A phenylalanine at the end of a helix, with acidic residues in the loops nearby, marks this site on a DUF4259 domain-containing protein from Myxococcota.

Target sequence: MRAVSVRSSERGDLRVWGTGSFENEAAMRWVEHLEDAPDLEWVVSSLDEVLELDEAGDAPDSRSASRAIAAAETVAALASEPASSLPEEVRQWCFDNPGAELDEITPRALQALGVVLGESALREIYEEAGDLDGWEAEVEGLRDRLRG

Starting minibinder, 68 residues: PEELSEEERERREAREEFRENMEFMFELLRRMYERLLAKGGGASEEEIRQFLELYMKIIRKLIRRAAQ

Here is the predicted structure of the unmutated complex.
Amino acid sequence: MRAVSVRSSERGDLRVWGTGSFENEAAMRWVEHLEDAPDLEWVVSSLDEVLELDEAGDAPDSRSASRAIAAAETVAALASEPASSLPEEVRQWCFDNPGAELDEITPRALQALGVVLGESALREIYEEAGDLDGWEAEVEGLRDRLRG
Amino acid sequence: PEELSEEERERREAREEFRENMEFMFELLRRMYERLLAKGGGASEEEIRQFLELYMKIIRKLIRRAAQ
């Protein structure tokens, strides 16, 4: 499906090729970093990046928003609610890092997703691509899995 | 006849998706259990509770599947 692809090379705009949580270059680079993460810090810092921007009154940029969504998908998987499309590298990381302190992290993931849905450069990318409804539905589906 | 075969394929795919999701959940539970065993008496009440919550979630999913 090429109708969902958005591409811009002039200003380092985020490349996306679908509405899924991992269908963009920032999410895939996030996964590469996760593979070597020895604990939850990479996951937590990605959520906090968006929360700190929001607290400062700044809308998240597309890469920060994409990283937060990937981190939230990882939290959902740790809580036994993996997306069917979860990358194998993330699945393996969850198996190597079970028993995360989900009671503290899950609310932060939900809050971060609310920020991303409300106002972010990532939302604007999908709005300009004509895919806003599909993308919002995917992020809301992720929030539902986190509320479990 | 091909339409019946397609419907049967869809049901088979749904069963496979359920199986794969359950395999993920059981593997996650197994890994948590191994961590608890490695800690012996050093596991916290919180760690044990998280394990039990995952266990109960798996059981609830199996019960719902059986009641279909």

All structures here are predicted, and every change in binding is a computational model's assessment of them, not a measurement.

The binder's first helix lays F24, E27 and R31 against that phenylalanine, target F95, while L28, M32 and R35 meet target P98. On its second helix, K57 and K61 pair with target E81, and R49 with target D103. All edits are to the binder, and residues numbered 77 or above belong to the target. Each variant is built on the baseline, the best design so far.

## Variant 1

What follows from F to I at position 24, E to Q at 46, L to I at 54 and K to S at 57? The variant ranks far worse, and cannot be placed reliably. F24 rested against target A77, P82, R91 and F95, while K57 bonded to A79, S80 and E81. Shorter side chains may fail to reach, but no single edit can be blamed.

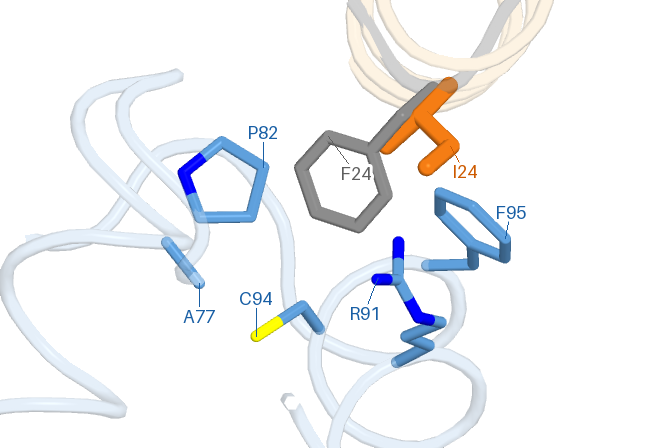
F to I at position 24, overlaid on the earlier pose, with the old side chain gray, the new orange, and target residues including P82 and F95 blue. Dashes in these pictures mark polar contacts in a single prediction; the text follows the consensus of the predictions, so the two can differ.

## Variant 2

What about F to V at position 24, R to N at 35, L to A at 54 and K to R at 57? This is predicted to be severely damaging, and the binding geometry is uncertain. Valine offers less surface than phenylalanine, and asparagine may miss R35's hydrogen bonds to the backbone of target D96 and P98.

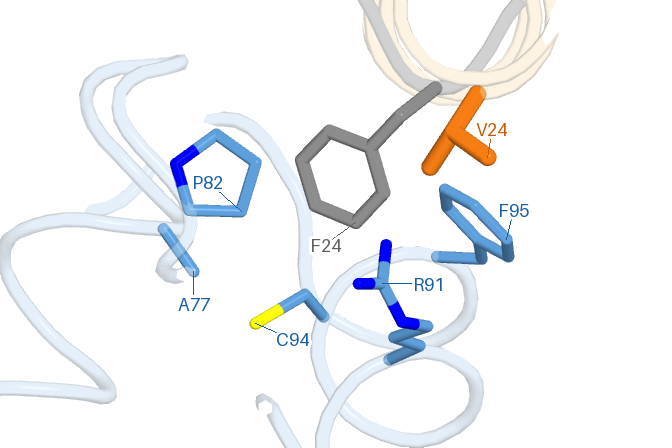
F to V at position 24, overlaid on the earlier pose near target A77, P82 and F95.

## Variant 3

How does R to N at position 31 fare alone? The modelled interface deteriorates sharply. Arginine lay against target F95 and P98, hydrogen-bonded to F95's backbone and formed a salt bridge with D96. Asparagine keeps only the F95 packing, suggesting that length, positive charge or both matter. Elsewhere, binder M32 loses target G99, while Q50 gains packing against A100.

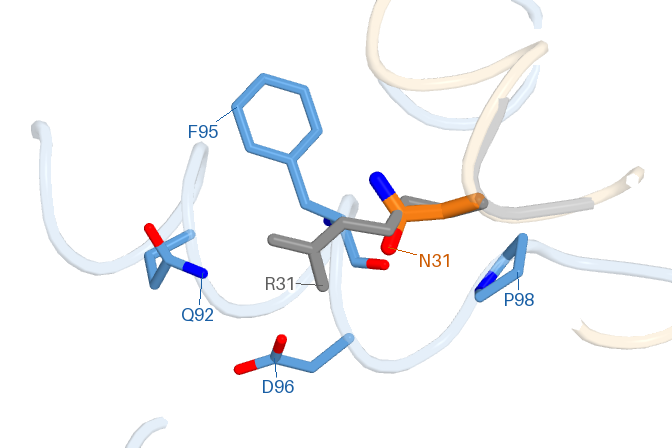
R to N at position 31, with target F95, D96 and P98.

## Variant 4

And R to F at position 31? It ranks far worse, with no dependable placement. A ring supplies nonpolar surface but neither arginine's charge nor its hydrogen bonds, so bulk alone seems insufficient.

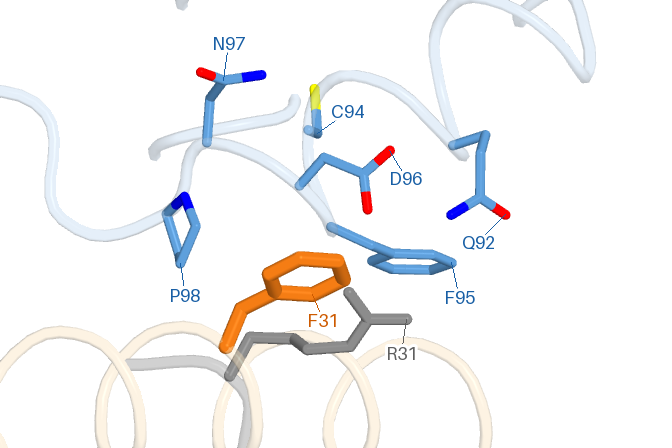
R to F at position 31, overlaid on the earlier pose near target F95, D96 and P98.

## Variant 5

What does E to F at position 27 do? The result is expected to be a much weaker binder. Glutamate leaned on target F95. A rigid ring might crowd that spot, though the new contacts cannot be established.

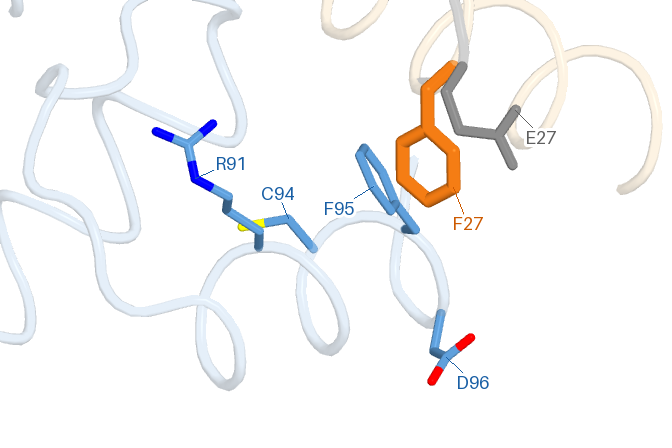
E to F at position 27, overlaid on the earlier pose near target R91 and F95.

## Variant 6

How do E to L at position 17, L to I at 28, E to D at 46 and R to E at 49 combine? They rank far worse, leaving the complex unresolved. L28 touched target L78 and P98, where isoleucine may fit differently. Reversing the charge at 49 could also turn attraction to target D103 into repulsion.

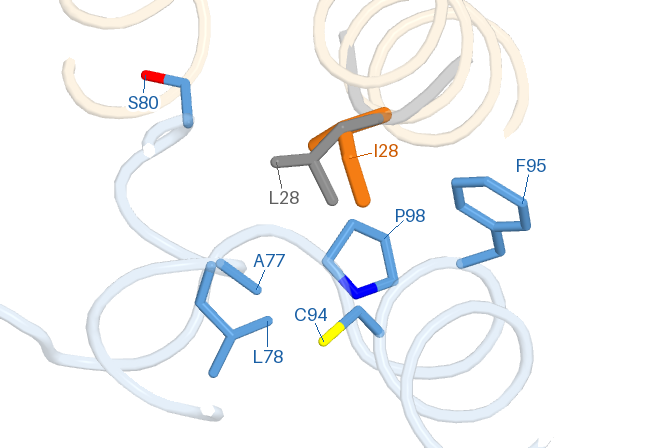
L to I at position 28, with target L78, F95 and P98.

## Variant 7

What if L to I at position 28 accompanies E to K at 46, Q to E at 50 and K to M at 57? The set is predicted to be highly damaging, and no convincing arrangement emerges. Methionine cannot replace K57's polar bonds to target A79, S80 and E81, one of several possible causes.

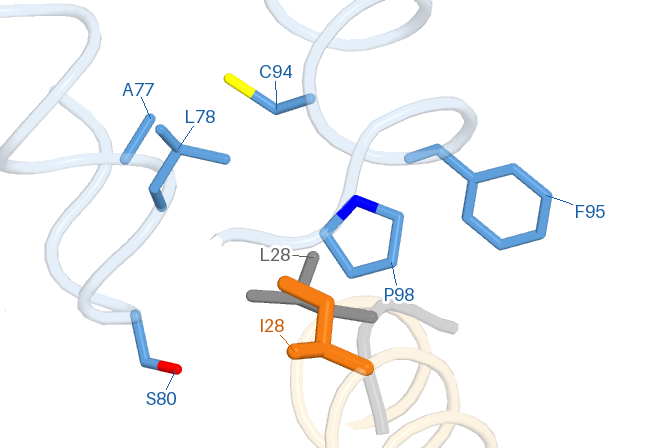
L to I at position 28, with target L78, S80 and P98.

## Variant 8

Where do F to L at position 24, E to L at 27 and L to K at 54 lead? The design ranks far worse, and its orientation is unclear. F24 and E27 both met target F95, whereas L54 only grazed S80, so disturbed packing around F95 is plausible.

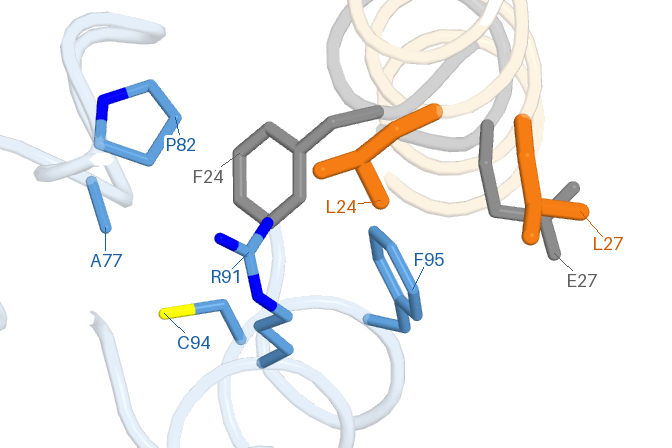
F to L at position 24 and E to L at 27, overlaid on the earlier pose near target P82 and F95.

## Variant 9

What comes of E to N at position 17, L to V at 28 and L to A at 54? A much weaker binder is expected, with no trustworthy geometry. E17 and L54 merely brushed the target, so suspicion falls on L28's packing against L78 and P98, although this variant does not isolate it.

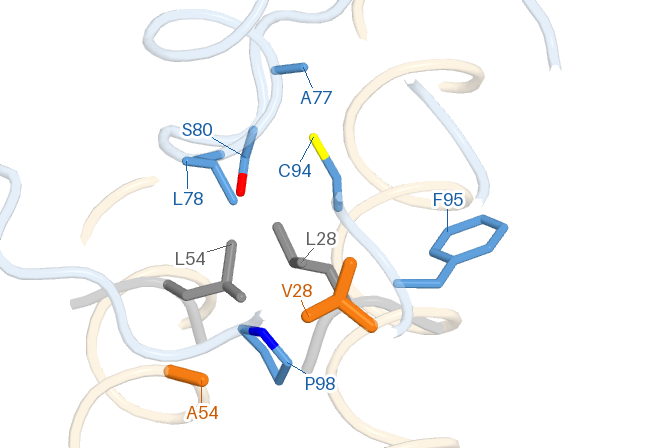
L to V at position 28 and L to A at 54, with target L78, S80 and P98.

## Variant 10

How about E to R at position 27, R to K at 49, and K to R at both 57 and 61? The modelled interface deteriorates greatly, leaving no reliable contacts to inspect. Three edits preserve the charges that paired with target D103 and E81, so side-chain shape or the charge reversal beside F95 may be responsible.

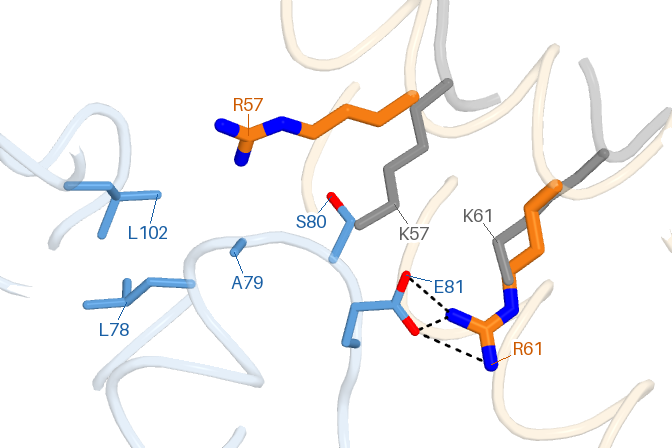
K to R at positions 57 and 61, with target A79, S80 and E81.

## Variant 11

What happens with M to R at position 25? The modelled interface improves, and this becomes the baseline. Methionine simply rested against target S80. Arginine keeps that contact, hydrogen-bonds to S80's backbone and forms a salt bridge with E81. Its charged tip apparently suits this polar loop, even though binder E46 now sits near the like-charged target E101.

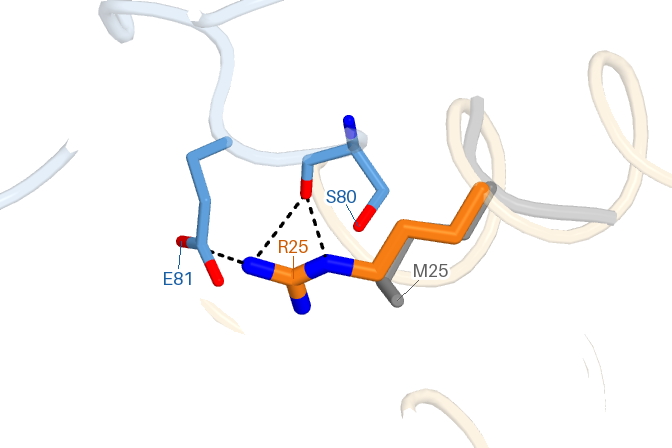
M to R at position 25, with target S80 and E81.

## Variant 12

What is the effect of E to R at position 16, N to A at 21, and R to K at both 31 and 35? The combination is predicted to be advantageous, and all four edits carry forward. K31 still lies against target F95 and P98 but gives up the D96 salt bridge. K35 hydrogen-bonds to the backbone of P98 instead of D96, and loses its P98 packing. Position 16 stays clear of the target, and 21 still only skims P82. These contacts do not readily explain the gain.

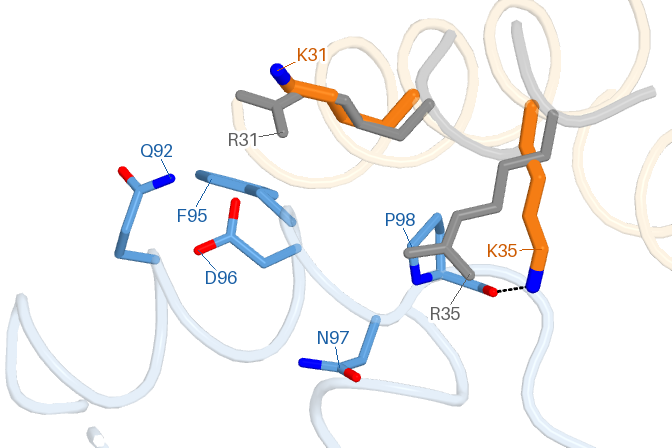
R to K at positions 31 and 35, with target F95, D96 and P98.

## Variant 13

What does L to V at position 28 do by itself? It is predicted to be severely damaging, and the binder finds no settled placement. In this baseline, leucine touches target S80 and P98. Valine is shorter and, like isoleucine, branches next to the backbone, which probably suits both the helix and this packing less well.

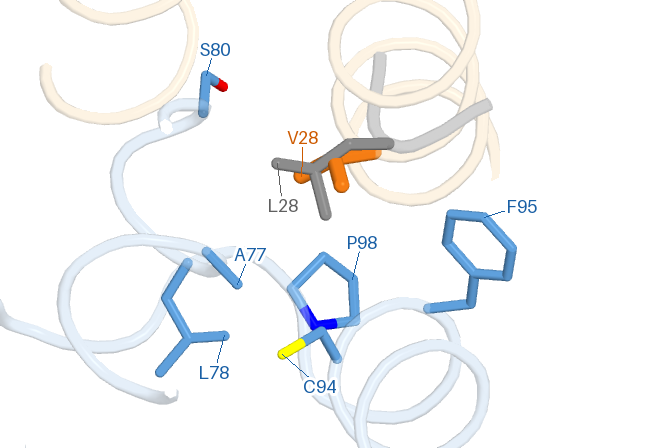
L to V at position 28, with target S80, F95 and P98.

## Variant 14

How do R to Y at position 49, K to H at 57 and K to S at 61 fare? They rank worse. Their salt bridges to target D103 and E81 disappear, as do the hydrogen bonds to A79 and S80, leaving H57 hydrogen-bonded to E81. These acidic loops appear to favor long, positive partners.

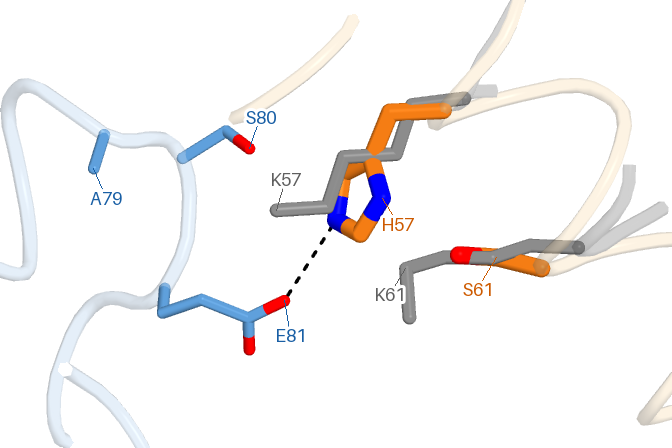
K to H at position 57 and K to S at 61, with target A79, S80 and E81.

## Variant 15

What about E to P at position 6, R to E at 19 and E to N at 46? They are predicted to be tolerated, ranking about the same, and are not kept. N46 replaces an acid near target E101 and D103 and hydrogen-bonds to E101, while positions 6 and 19 make no lasting target contact. The contacts leave the lack of gain unexplained.

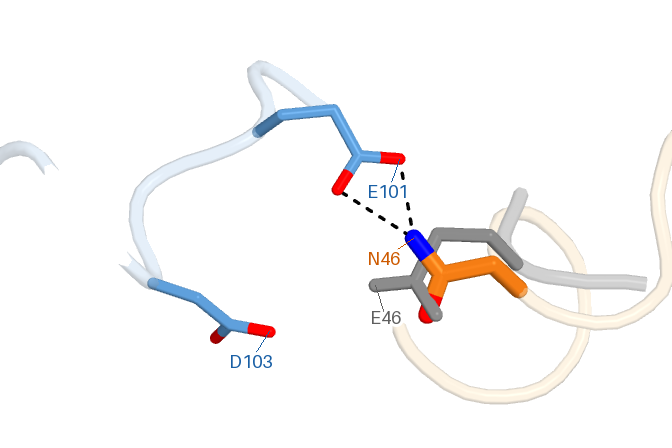
E to N at position 46, with target E101 and D103.

## Variant 16

What results from E to K at position 27, L to I at 28, K to R at 35 and E to D at 46? This is expected to be a much weaker binder, with an undetermined fit. Packing by E27 on target F95 and by L28 on S80 and P98 may suffer, but the effects cannot be separated.

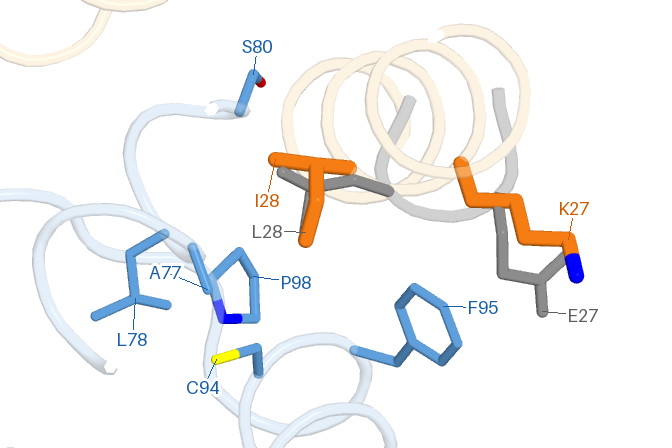
L to I at position 28 and E to K at 27, with target S80, F95 and P98.

## Variant 17

Where do E to N at position 46, Q to F at 50 and R to E at 64 leave the design? It ranks better and becomes the baseline. N46 only grazes target E101 but removes a negative charge near it and D103. F50 keeps the packing on G99 without glutamine's hydrogen bond to A100's backbone, and position 64 stays off the target. Elsewhere, binder L28 gains contact with F95, and K61 loses its bridge to E81. No edit earns sole credit, especially as N46 brought no gain in different company.

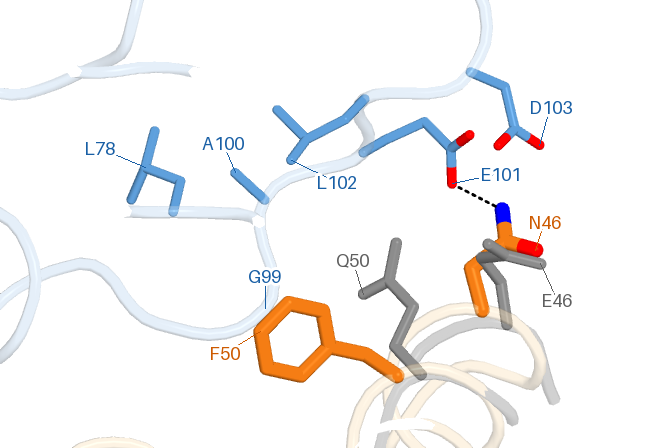
Q to F at position 50 and E to N at 46, with target G99, A100, E101 and D103.

## Variant 18

What follows from E to A at position 10, Y to K at 33 and Y to Q at 55? The variant ranks far worse, with no credible docking. None of the original residues steadily touched the target, so interface contacts offer no explanation. The tyrosines may help hold the binder's helices together.

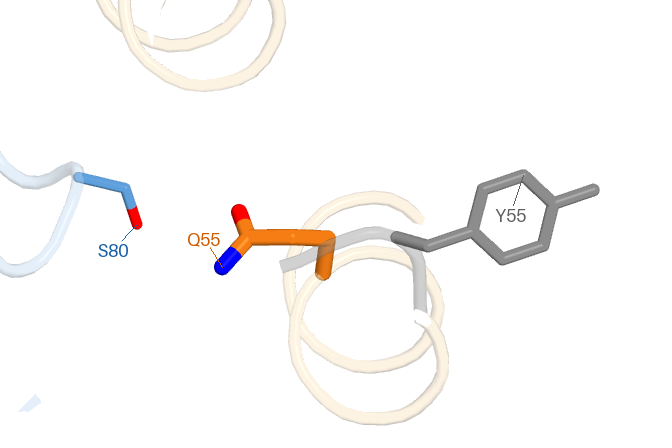
Y to Q at position 55, overlaid on the earlier pose, with target S80.

## What this target wants

The best design is variant 17, which also carries the edits of variants 11 and 12 and ranks far better than the start.

Final sequence: PEELSEEERERREARREFREAMEFRFELLRKMYEKLLAKGGGASENEIRFFLELYMKIIRKLIERAAQ

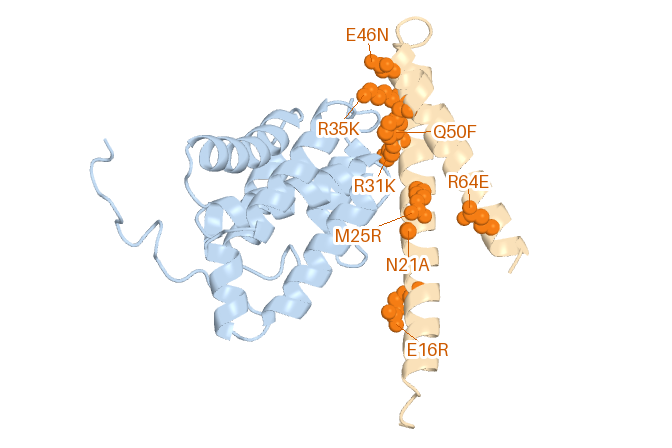
The whole final complex, with the target pale blue, the binder pale orange and side chains that differ from the start as orange spheres.

The predictions favor close packing around target F95 and P98, supplied by binder F24, E27, L28, K31 and M32. Single edits support leucine over valine at 28, glutamate over phenylalanine at 27, and a long, positive side chain at 31. The case for a ring at 24 rests on its contacts and on combined edits.

Around that patch, they favor long, positive side chains: R25 and K57 for target S80 and E81, K35 for the backbone of P98, and R49 for E101 and D103. Neutral N46 and aromatic F50 are supported only as part of a group. The modelled results argue against branching next to the backbone at 28, stripping positive charge from opposite the acidic loops, and assuming that residues outside the interface can be changed freely.